# Mutating a minibinder against a Clostridium botulinum protein

On a surface built mostly from β-strands, greasy, polar and charged groups can lie side by side, and a binder has to compensate for the water it strips from the polar ones. That was the problem at this site on the Clostridium botulinum protein annotated as major sperm protein.

Target sequence, possibly a single domain: MFNYCCQYCAQYCKNFFGTVGGGTYIEIINKTHLPIYFIVQYTLDVRTFTKKTSVFGYGKSGKIQFSQGSKNVCFNVLDNSTTPPKLITNVTLPVTKRSCYNLMPTSGRPQLVEFSC

Starting minibinder, 66 residues: GAEVEEFELSTGRDTPALRTAQLLMAMTTDKRIQRLIREAYEEFVRLGLPPAQFPAFLERYLRAHQ

Modelled complex:
Amino acid sequence: MFNYCCQYCAQYCKNFFGTVGGGTYIEIINKTHLPIYFIVQYTLDVRTFTKKTSVFGYGKSGKIQFSQGSKNVCFNVLDNSTTPPKLITNVTLPVTKRSCYNLMPTSGRPQLVEFSC
Amino acid sequence: GAEVEEFELSTGRDTPALRTAQLLMAMTTDKRIQRLIREAYEEFVRLGLPPAQFPAFLERYLRAHQ
């Protein structure tokens, strides 16, 4: 399969103008009082990447960027209040896109609530 | 916001073993454990074992280095 750059760029410009340079990202705003971090894994071409934020607390955010052409994007959110950390949630993105979440406290396990970046 | 750290093993295709190794390396701050996971993954690939066997292989590898 041969995709020419000009053909690909034309479709990209028509539908996704402004997304070429930075790609997309996952951002999580911590609305809980837990110290958290998250880990994003994705594939670009034949390489698999794994990125992790530092730990961040209430009212702070973490943001991990990845290329728009990435595939199999998933992330894990961890509660770092214990050793070892506890898994809060695991998410696989159905499509590669820019995604923003609030991590909200509940009576039980904190919940991710997606919002429009 | 929070700083971002990247974890990369040498070359590798997107396999369950690679994702598991990188995830486990990202879940710890212990540099010795991170190094052992990297070493175990590299040995696992060298041996050509099926990817599904990596968790058990890693567990044995880490126990051998206690």
């Amino acid at each position: 399969m041969f995709n020419y750059c000009c053909q690909y760029c034309a479709q990209y410009c028509k539908n996704f103008f402004g997304t070429v340079g930075g790609g997309t990202y996952i951002e999580i705003i911590n609305k809980t009082h837990l110290p958290i971090y998250f880990i994003v894994q994705y594939t670009l071409d034949v390489r698999t990447f794994t990125k992790k934020t530092s730990v961040f607390g209430y009212g702070k955010s973490g943001k991990i960027q990845f290329s728009q052409g990435s595939k199999n994007v998933c992330f894990n959110v961890l509660d770092n209040s214990t050793t070892p950390p506890k898994l809060i949630t695991n998410v696989t993105l159905p499509v590669t896109k820019r995604s923003c979440y609030n991590l909200m406290p509940t009576s039980g396990r904190p919940q991710l609530v997606e919002f429009s970046c | 916001g929070a700083e971002v750290e990247e974890f990369e093993l040498s070359t590798g295709r997107d396999t369950p073993a690679l994702r598991t190794a990188q995830l486990l390396m990202a879940m710890t701050t212990d540099k010795r454990i991170q190094r052992l996971i990297r070493e175990a993954y590299e040995e696992f690939v060298r041996l050509g074992l099926p990817p599904a066997q990596f968790p058990a292989f890693l567990e044995r590898y880490l126990r051998a280095h206690q």

All structures and binding outcomes here were computed, and none was measured. Each variant was built on the best design so far, called the reference, and compared with it. Mutations always refer to the binder.

## A2->V and V4->L

These mutations yielded predicted binding about equal to the starting design's. Both enlarged hydrophobic side chains, in the N-terminal loop and first strand, but neither design could be placed reliably on the target. The start remained the reference.

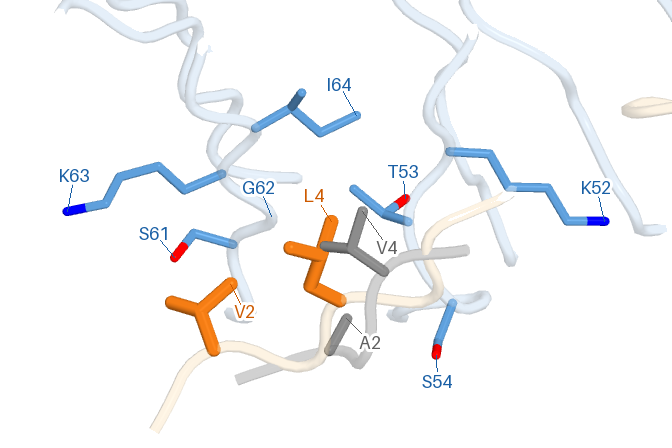
A2->V and V4->L near target K52, S54 and I64, with the old binder laid onto the new pose, old side chains gray, new ones orange and target residues blue. Each close-up shows one of several predicted models, with close polar atoms joined by dashes; the text goes by what most predictions agree on, which may be fewer bonds.

## L24->A

Carrying L24->A in its first helix, the binder outperformed the reference in predicted binding and replaced it. A credible bound arrangement emerged, although A24 made no consistent target contact. The smaller side chain may have helped the helix settle, but the contacts did not explain the gain.

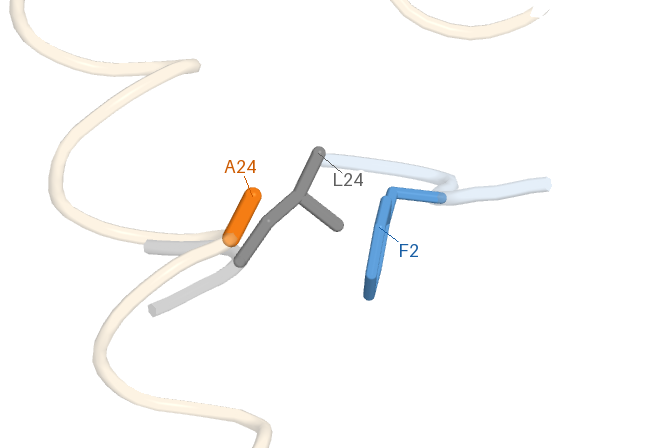
L24->A with target F2.

## L23->A

Put simply, L23->A made the modelled binder stick far less tightly. This first-helix leucine had rested against target I39, and with alanine there was no dependable docking. A methyl group was probably too short to cover that hydrophobic spot.

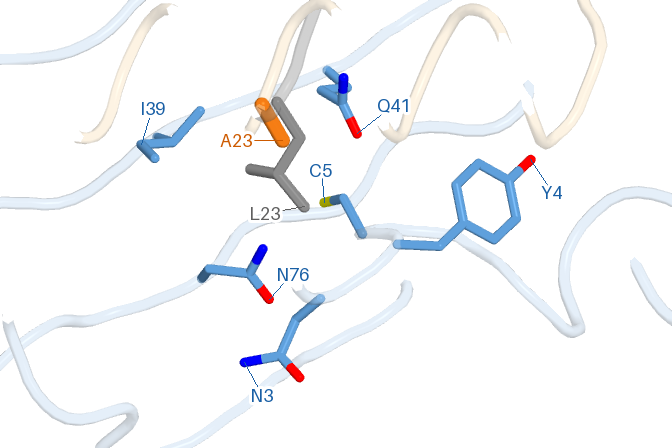
L23->A with target I39, Q41 and N76.

## F7->K, D14->N, R19->K and A26->T

This variant's predicted affinity sank far below the reference's. Binder F7 had paired its strand backbone with target T50, while loop residue D14 had hydrogen-bonded to target T43, V46 and T48. On the binder's first helix, R19 had bonded to target Q41, T43 and N72, and A26 had touched target I39. The complex became uncertain, and no single mutation could be blamed.

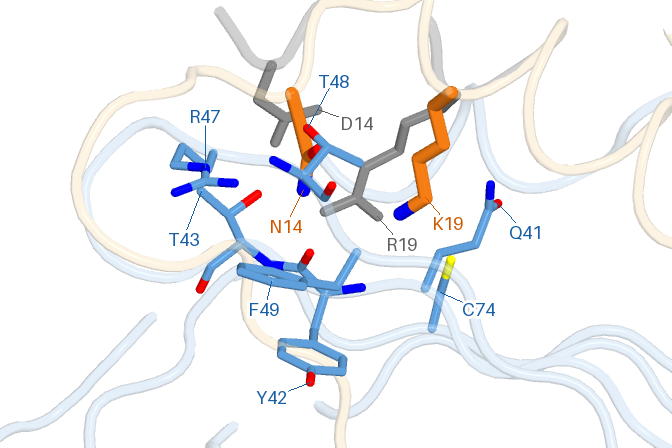
R19->K and D14->N near target Q41, T43 and T48, with the variant laid onto the earlier pose.

## D14->N

The D14->N mutant was expected to bind less avidly than the reference. Aspartate had hydrogen-bonded to target T43 and T48, whereas asparagine left the binder without a clear placement. The two are similar in size, so the threonine hydroxyls probably preferred a charged acceptor to a neutral amide.

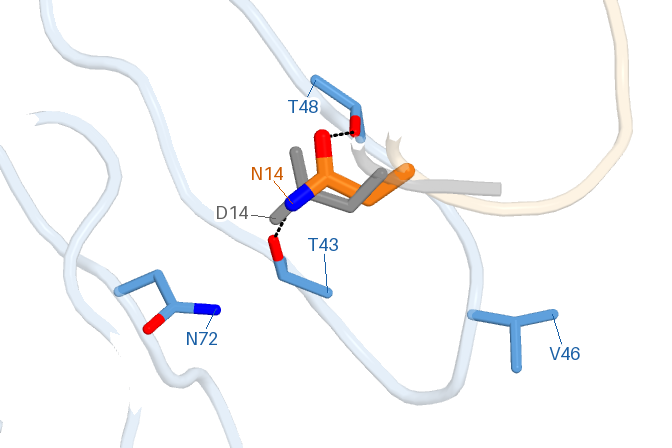
D14->N with target T43, V46 and T48.

## T20->Q

T20->Q yielded a tighter predicted binder, which became the reference. Neither residue at this first-helix position held a lasting target contact. Elsewhere, binder A2 gained contact with target T53 and binder D14 lost its packing against target T48, but neither shift clearly explained the improvement.

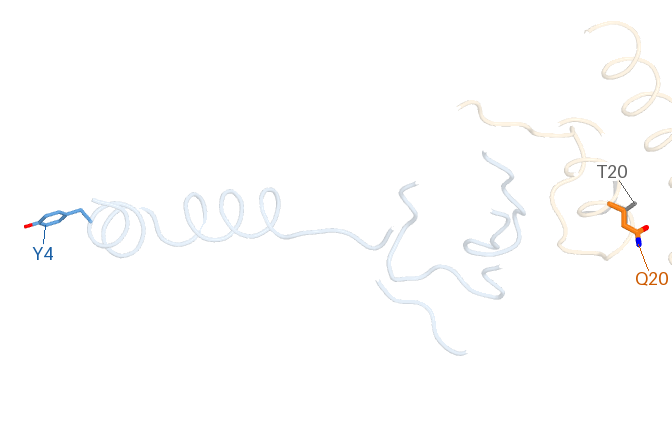
T20->Q with target Y4.

## E8->V

With E8->V, the binder roughly matched the reference in computed binding, and the mutation was not kept. This loop position traded a salt bridge to target R47 for hydrophobic contact with target F49, plausibly an even exchange.

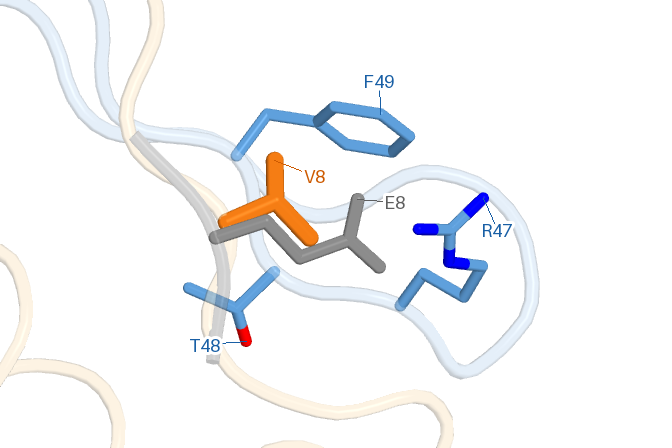
E8->V with target R47 and F49.

## R19->M

R19->M made the binder stick less tightly in the prediction. Methionine still lay against target Q41 and T48, but lost arginine's contact with target Y42 and its hydrogen bonds to T43 and N72. Binder D14 also lost its bonds to the target threonines, suggesting that arginine organized a polar network that a nonpolar chain could not sustain.

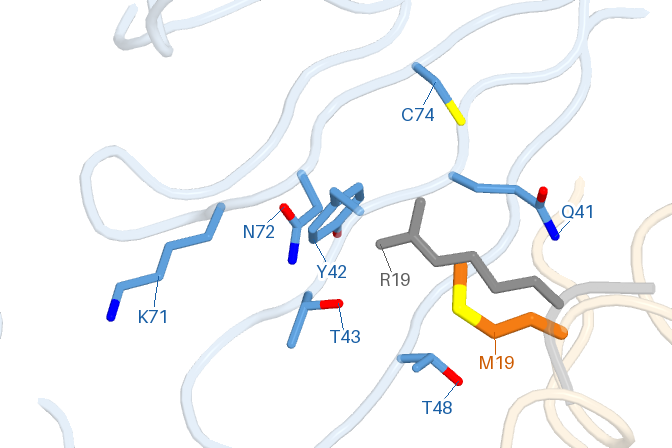
R19->M with target Q41, Y42, T43 and N72.

## R19->T and T29->Y

This variant's computed affinity fell far below the reference's, and no convincing complex formed. Threonine probably could not span the distance to arginine's partners, target T43 and N72. Binder loop residue T29 had only grazed target K52, but a bulky tyrosine there may also have cost something.

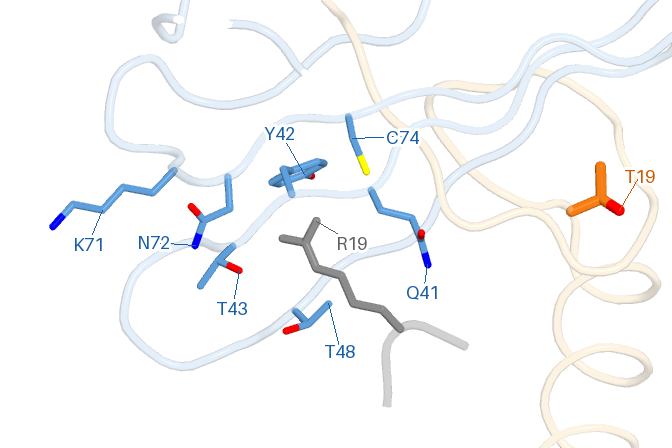
R19->T near target Q41, T43 and N72, with the variant laid onto the earlier pose.

## E8->Y

The E8->Y mutant was expected to bind less avidly than the reference. Tyrosine gave up the salt bridge and merely brushed target R47. Unlike valine, it gained no contact with target F49, so the loss apparently went uncompensated.

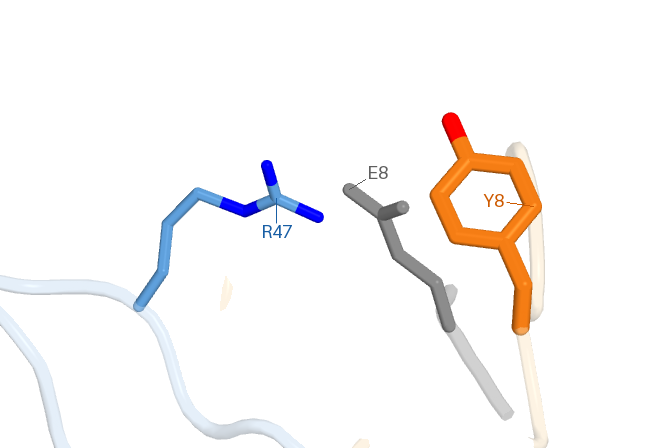
E8->Y with target R47.

## E3->K, D14->M, Q22->Y and M27->A

Together these yielded a far looser predicted binder, with no trustworthy placement. Binder E3 had bonded through its backbone to target S54, and binder Q22 had hydrogen-bonded to target T50. Binder M27, also on the first helix, had skimmed target Y37, I39 and L78. Losing the D14 carboxylate was a reasonable suspect given D14->N, but its share was not isolated.

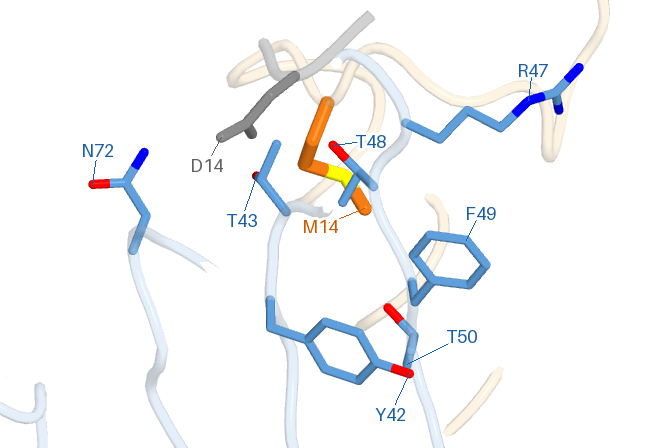
D14->M near target T43, T48 and N72, with the variant laid onto the earlier pose.

## L18->V

Carrying L18->V, the binder outperformed the reference in modelled binding and took its place. Leucine had leaned on target T48 from the first helix, while valine made only glancing contact. A smaller side chain may have eased the fit, although no new contact accounted for the gain.

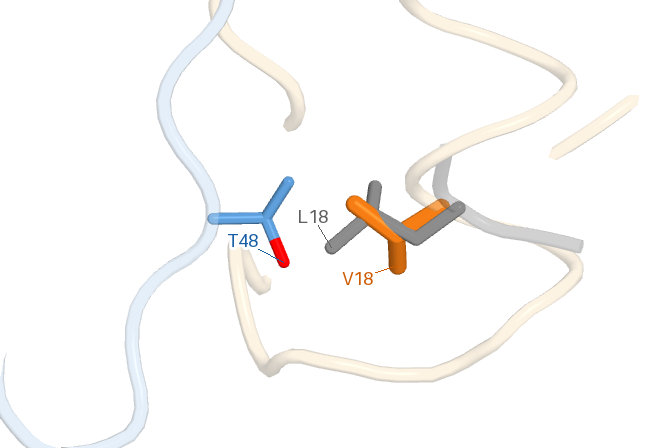
L18->V with target T48.

## E8->V and T28->S

In short, this pair made the binder stick more tightly in the prediction, and both were carried forward. Binder E8, by now only faintly touching target R47, gave way to a valine against target F49. Binder loop position 28 stayed at the fringe of target K52. E8->V alone had been neutral in an earlier reference, so the gain could have reflected T28->S, the combination or the changed background.

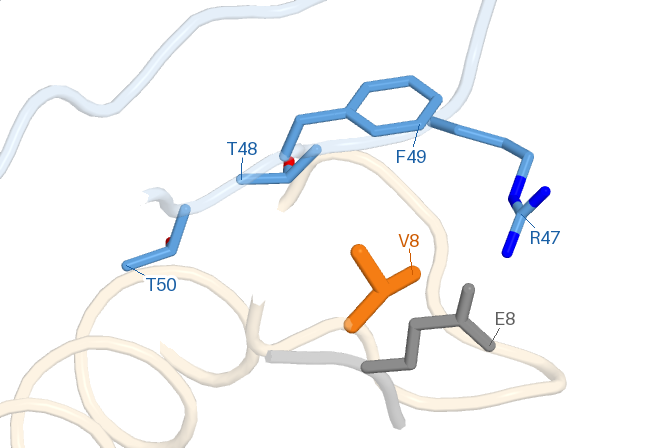
E8->V with target R47, F49 and T50.

## S10->P, L23->F, T29->D and I33->E

This variant's predicted affinity rose above the reference's, making it the new reference. Binder F23 kept leucine's contact with target I39 and extended to Q41 and N76, while binder D29 turned a marginal contact with target K52 into a salt bridge. Binder M27 also settled against target I39 and P85.

Binder loop residue P10 lost serine's slight contact with target R47, and position 33, in the second helix, had no regular partner before or after. The broader aromatic surface and the charge pair were plausible contributors, but neither was tested alone.

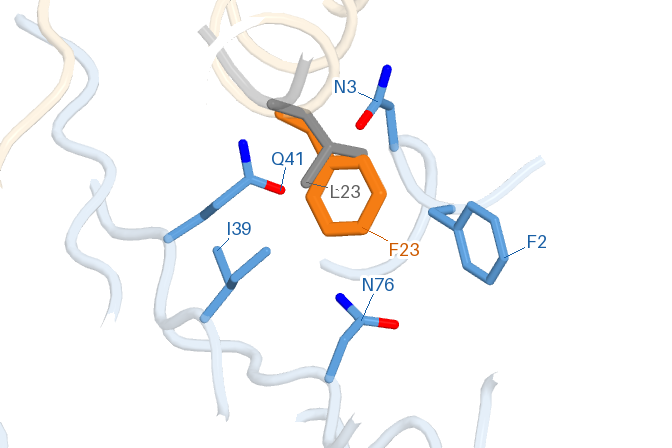
L23->F with target I39, Q41 and N76.

## E3->F, E5->K, F7->W and D14->N

This mutant was expected to bind far less avidly than the reference. Binder E3, E5 and F7 had formed backbone hydrogen bonds with target S54, K52 and T50, respectively, and the variant had no well-defined binding mode. New side chains might have disturbed that pairing, though D14->N had already been harmful alone.

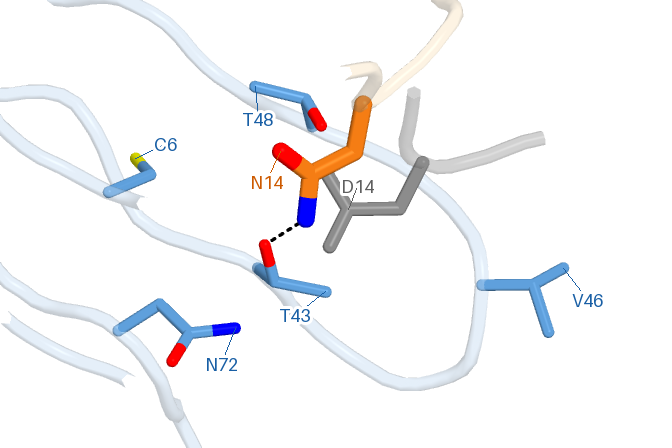
D14->N with target T43, T48 and N72.

## L9->K

L9->K yielded a far looser binder in the prediction. The backbone of this loop leucine had hydrogen-bonded to target R47, whereas lysine kept no stable target contact. Lysine has the same backbone, so the cause was presumably indirect, perhaps a reshaped loop or repulsion from the arginine.

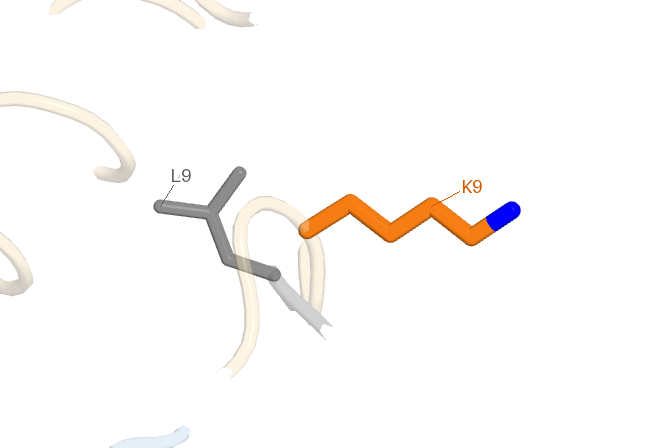
L9->K, with no target residue near enough to draw.

## V8->W

With V8->W, the binder underperformed the reference in computed binding. Tryptophan still met target F49, but binder D14 lost its backbone bond to target V46. Together with E8->Y, this suggested that the loop accommodated large rings poorly.

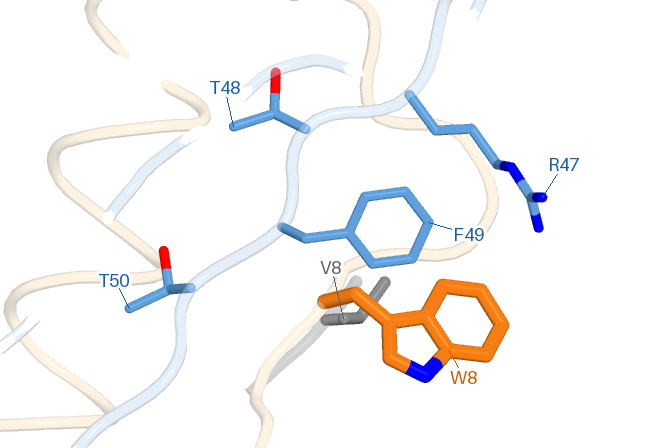
V8->W with target R47 and F49.

## V4->Y, E5->W, V18->N and P55->L

Put simply, these mutations made the modelled binder stick far less tightly. In the binder's strand, Y4 kept target K51 but lost I64, while W5 retained its backbone pairing and spread over target K52, T53 and S54. Binder N18 scarcely reached target T48, which valine had by then been resting on, and third-helix position 55 stayed out of the interface.

Binder A2 also lost its hold on target F56 and S61. The bulkier strand may have lifted the N-terminus, though the individual effects could not be separated.

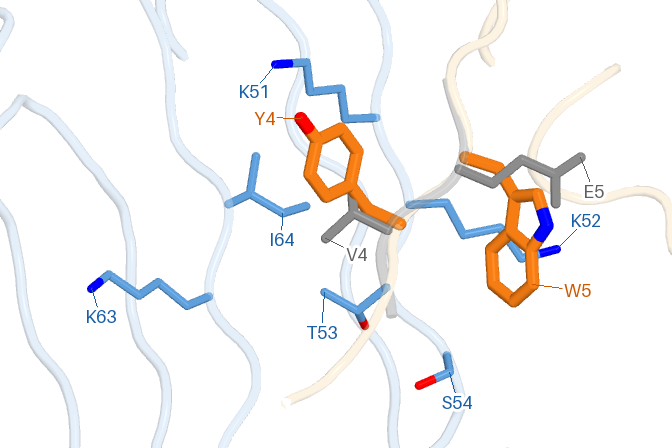
E5->W and V4->Y with target K51, K52, S54 and I64.

## V8->Q

The V8->Q variant's predicted affinity stayed about level with the reference's, so valine was retained. Glutamine also lay against target F49, presumably through its methylene groups, suggesting that this contact did not require a fully hydrophobic residue.

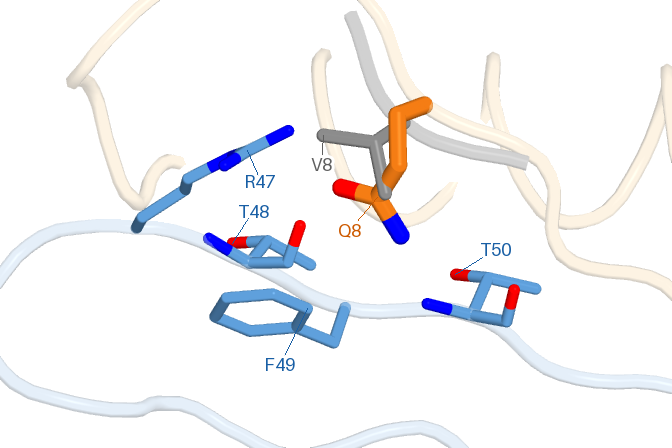
V8->Q with target R47 and F49.

## The final design and what this target wants

The best design was the variant that introduced S10->P, L23->F, T29->D and I33->E, on top of L24->A, T20->Q, L18->V, E8->V and T28->S. Its predicted binding was far better than the start's, and its interface was modelled with confidence.

Final sequence: GAEVEEFVLPTGRDTPAVRQAQFAMAMSDDKREQRLIREAYEEFVRLGLPPAQFPAFLERYLRAHQ

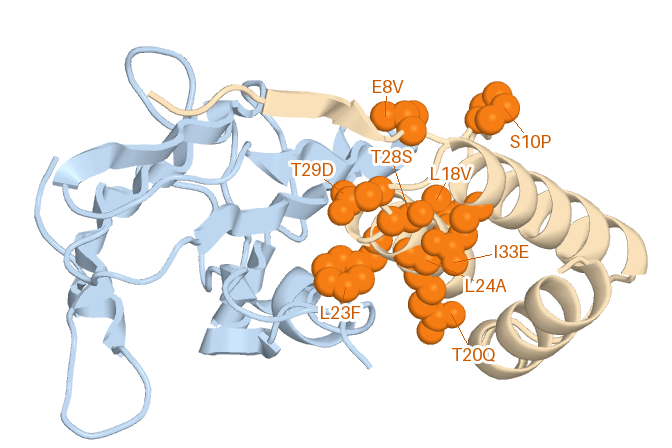
The final complex, with the target pale blue, the binder pale orange and side chains that differ from the start as orange spheres.

The predictions favored an extended N-terminal segment, with binder positions 2, 3, 5 and 7 pairing backbone to backbone with target S61, S54, K52 and T50. Compact V4 fitted against target K51 and I64, and either valine or glutamine at binder position 8 suited target F49.

At the polar center, they favored aspartate at binder position 14 for target T43 and T48, and arginine at 19 for target Q41, T43 and N72. Nearby, the binder's helix offered a small V18 to target T48 and a hydrogen-bonding Q22 to target T50. Binder position 23 needed a sizeable hydrophobe over target I39, flanked by binder A26 and M27, while binder D29 supplied an acid for target K52.

The predictions argued against removing the charge at binder position 14, replacing arginine at 19, trimming 23 to alanine, or placing lysine at 9 or a large aromatic at 8. They also rewarded Q20 and A24, so binder positions without a steady target contact deserved attention too.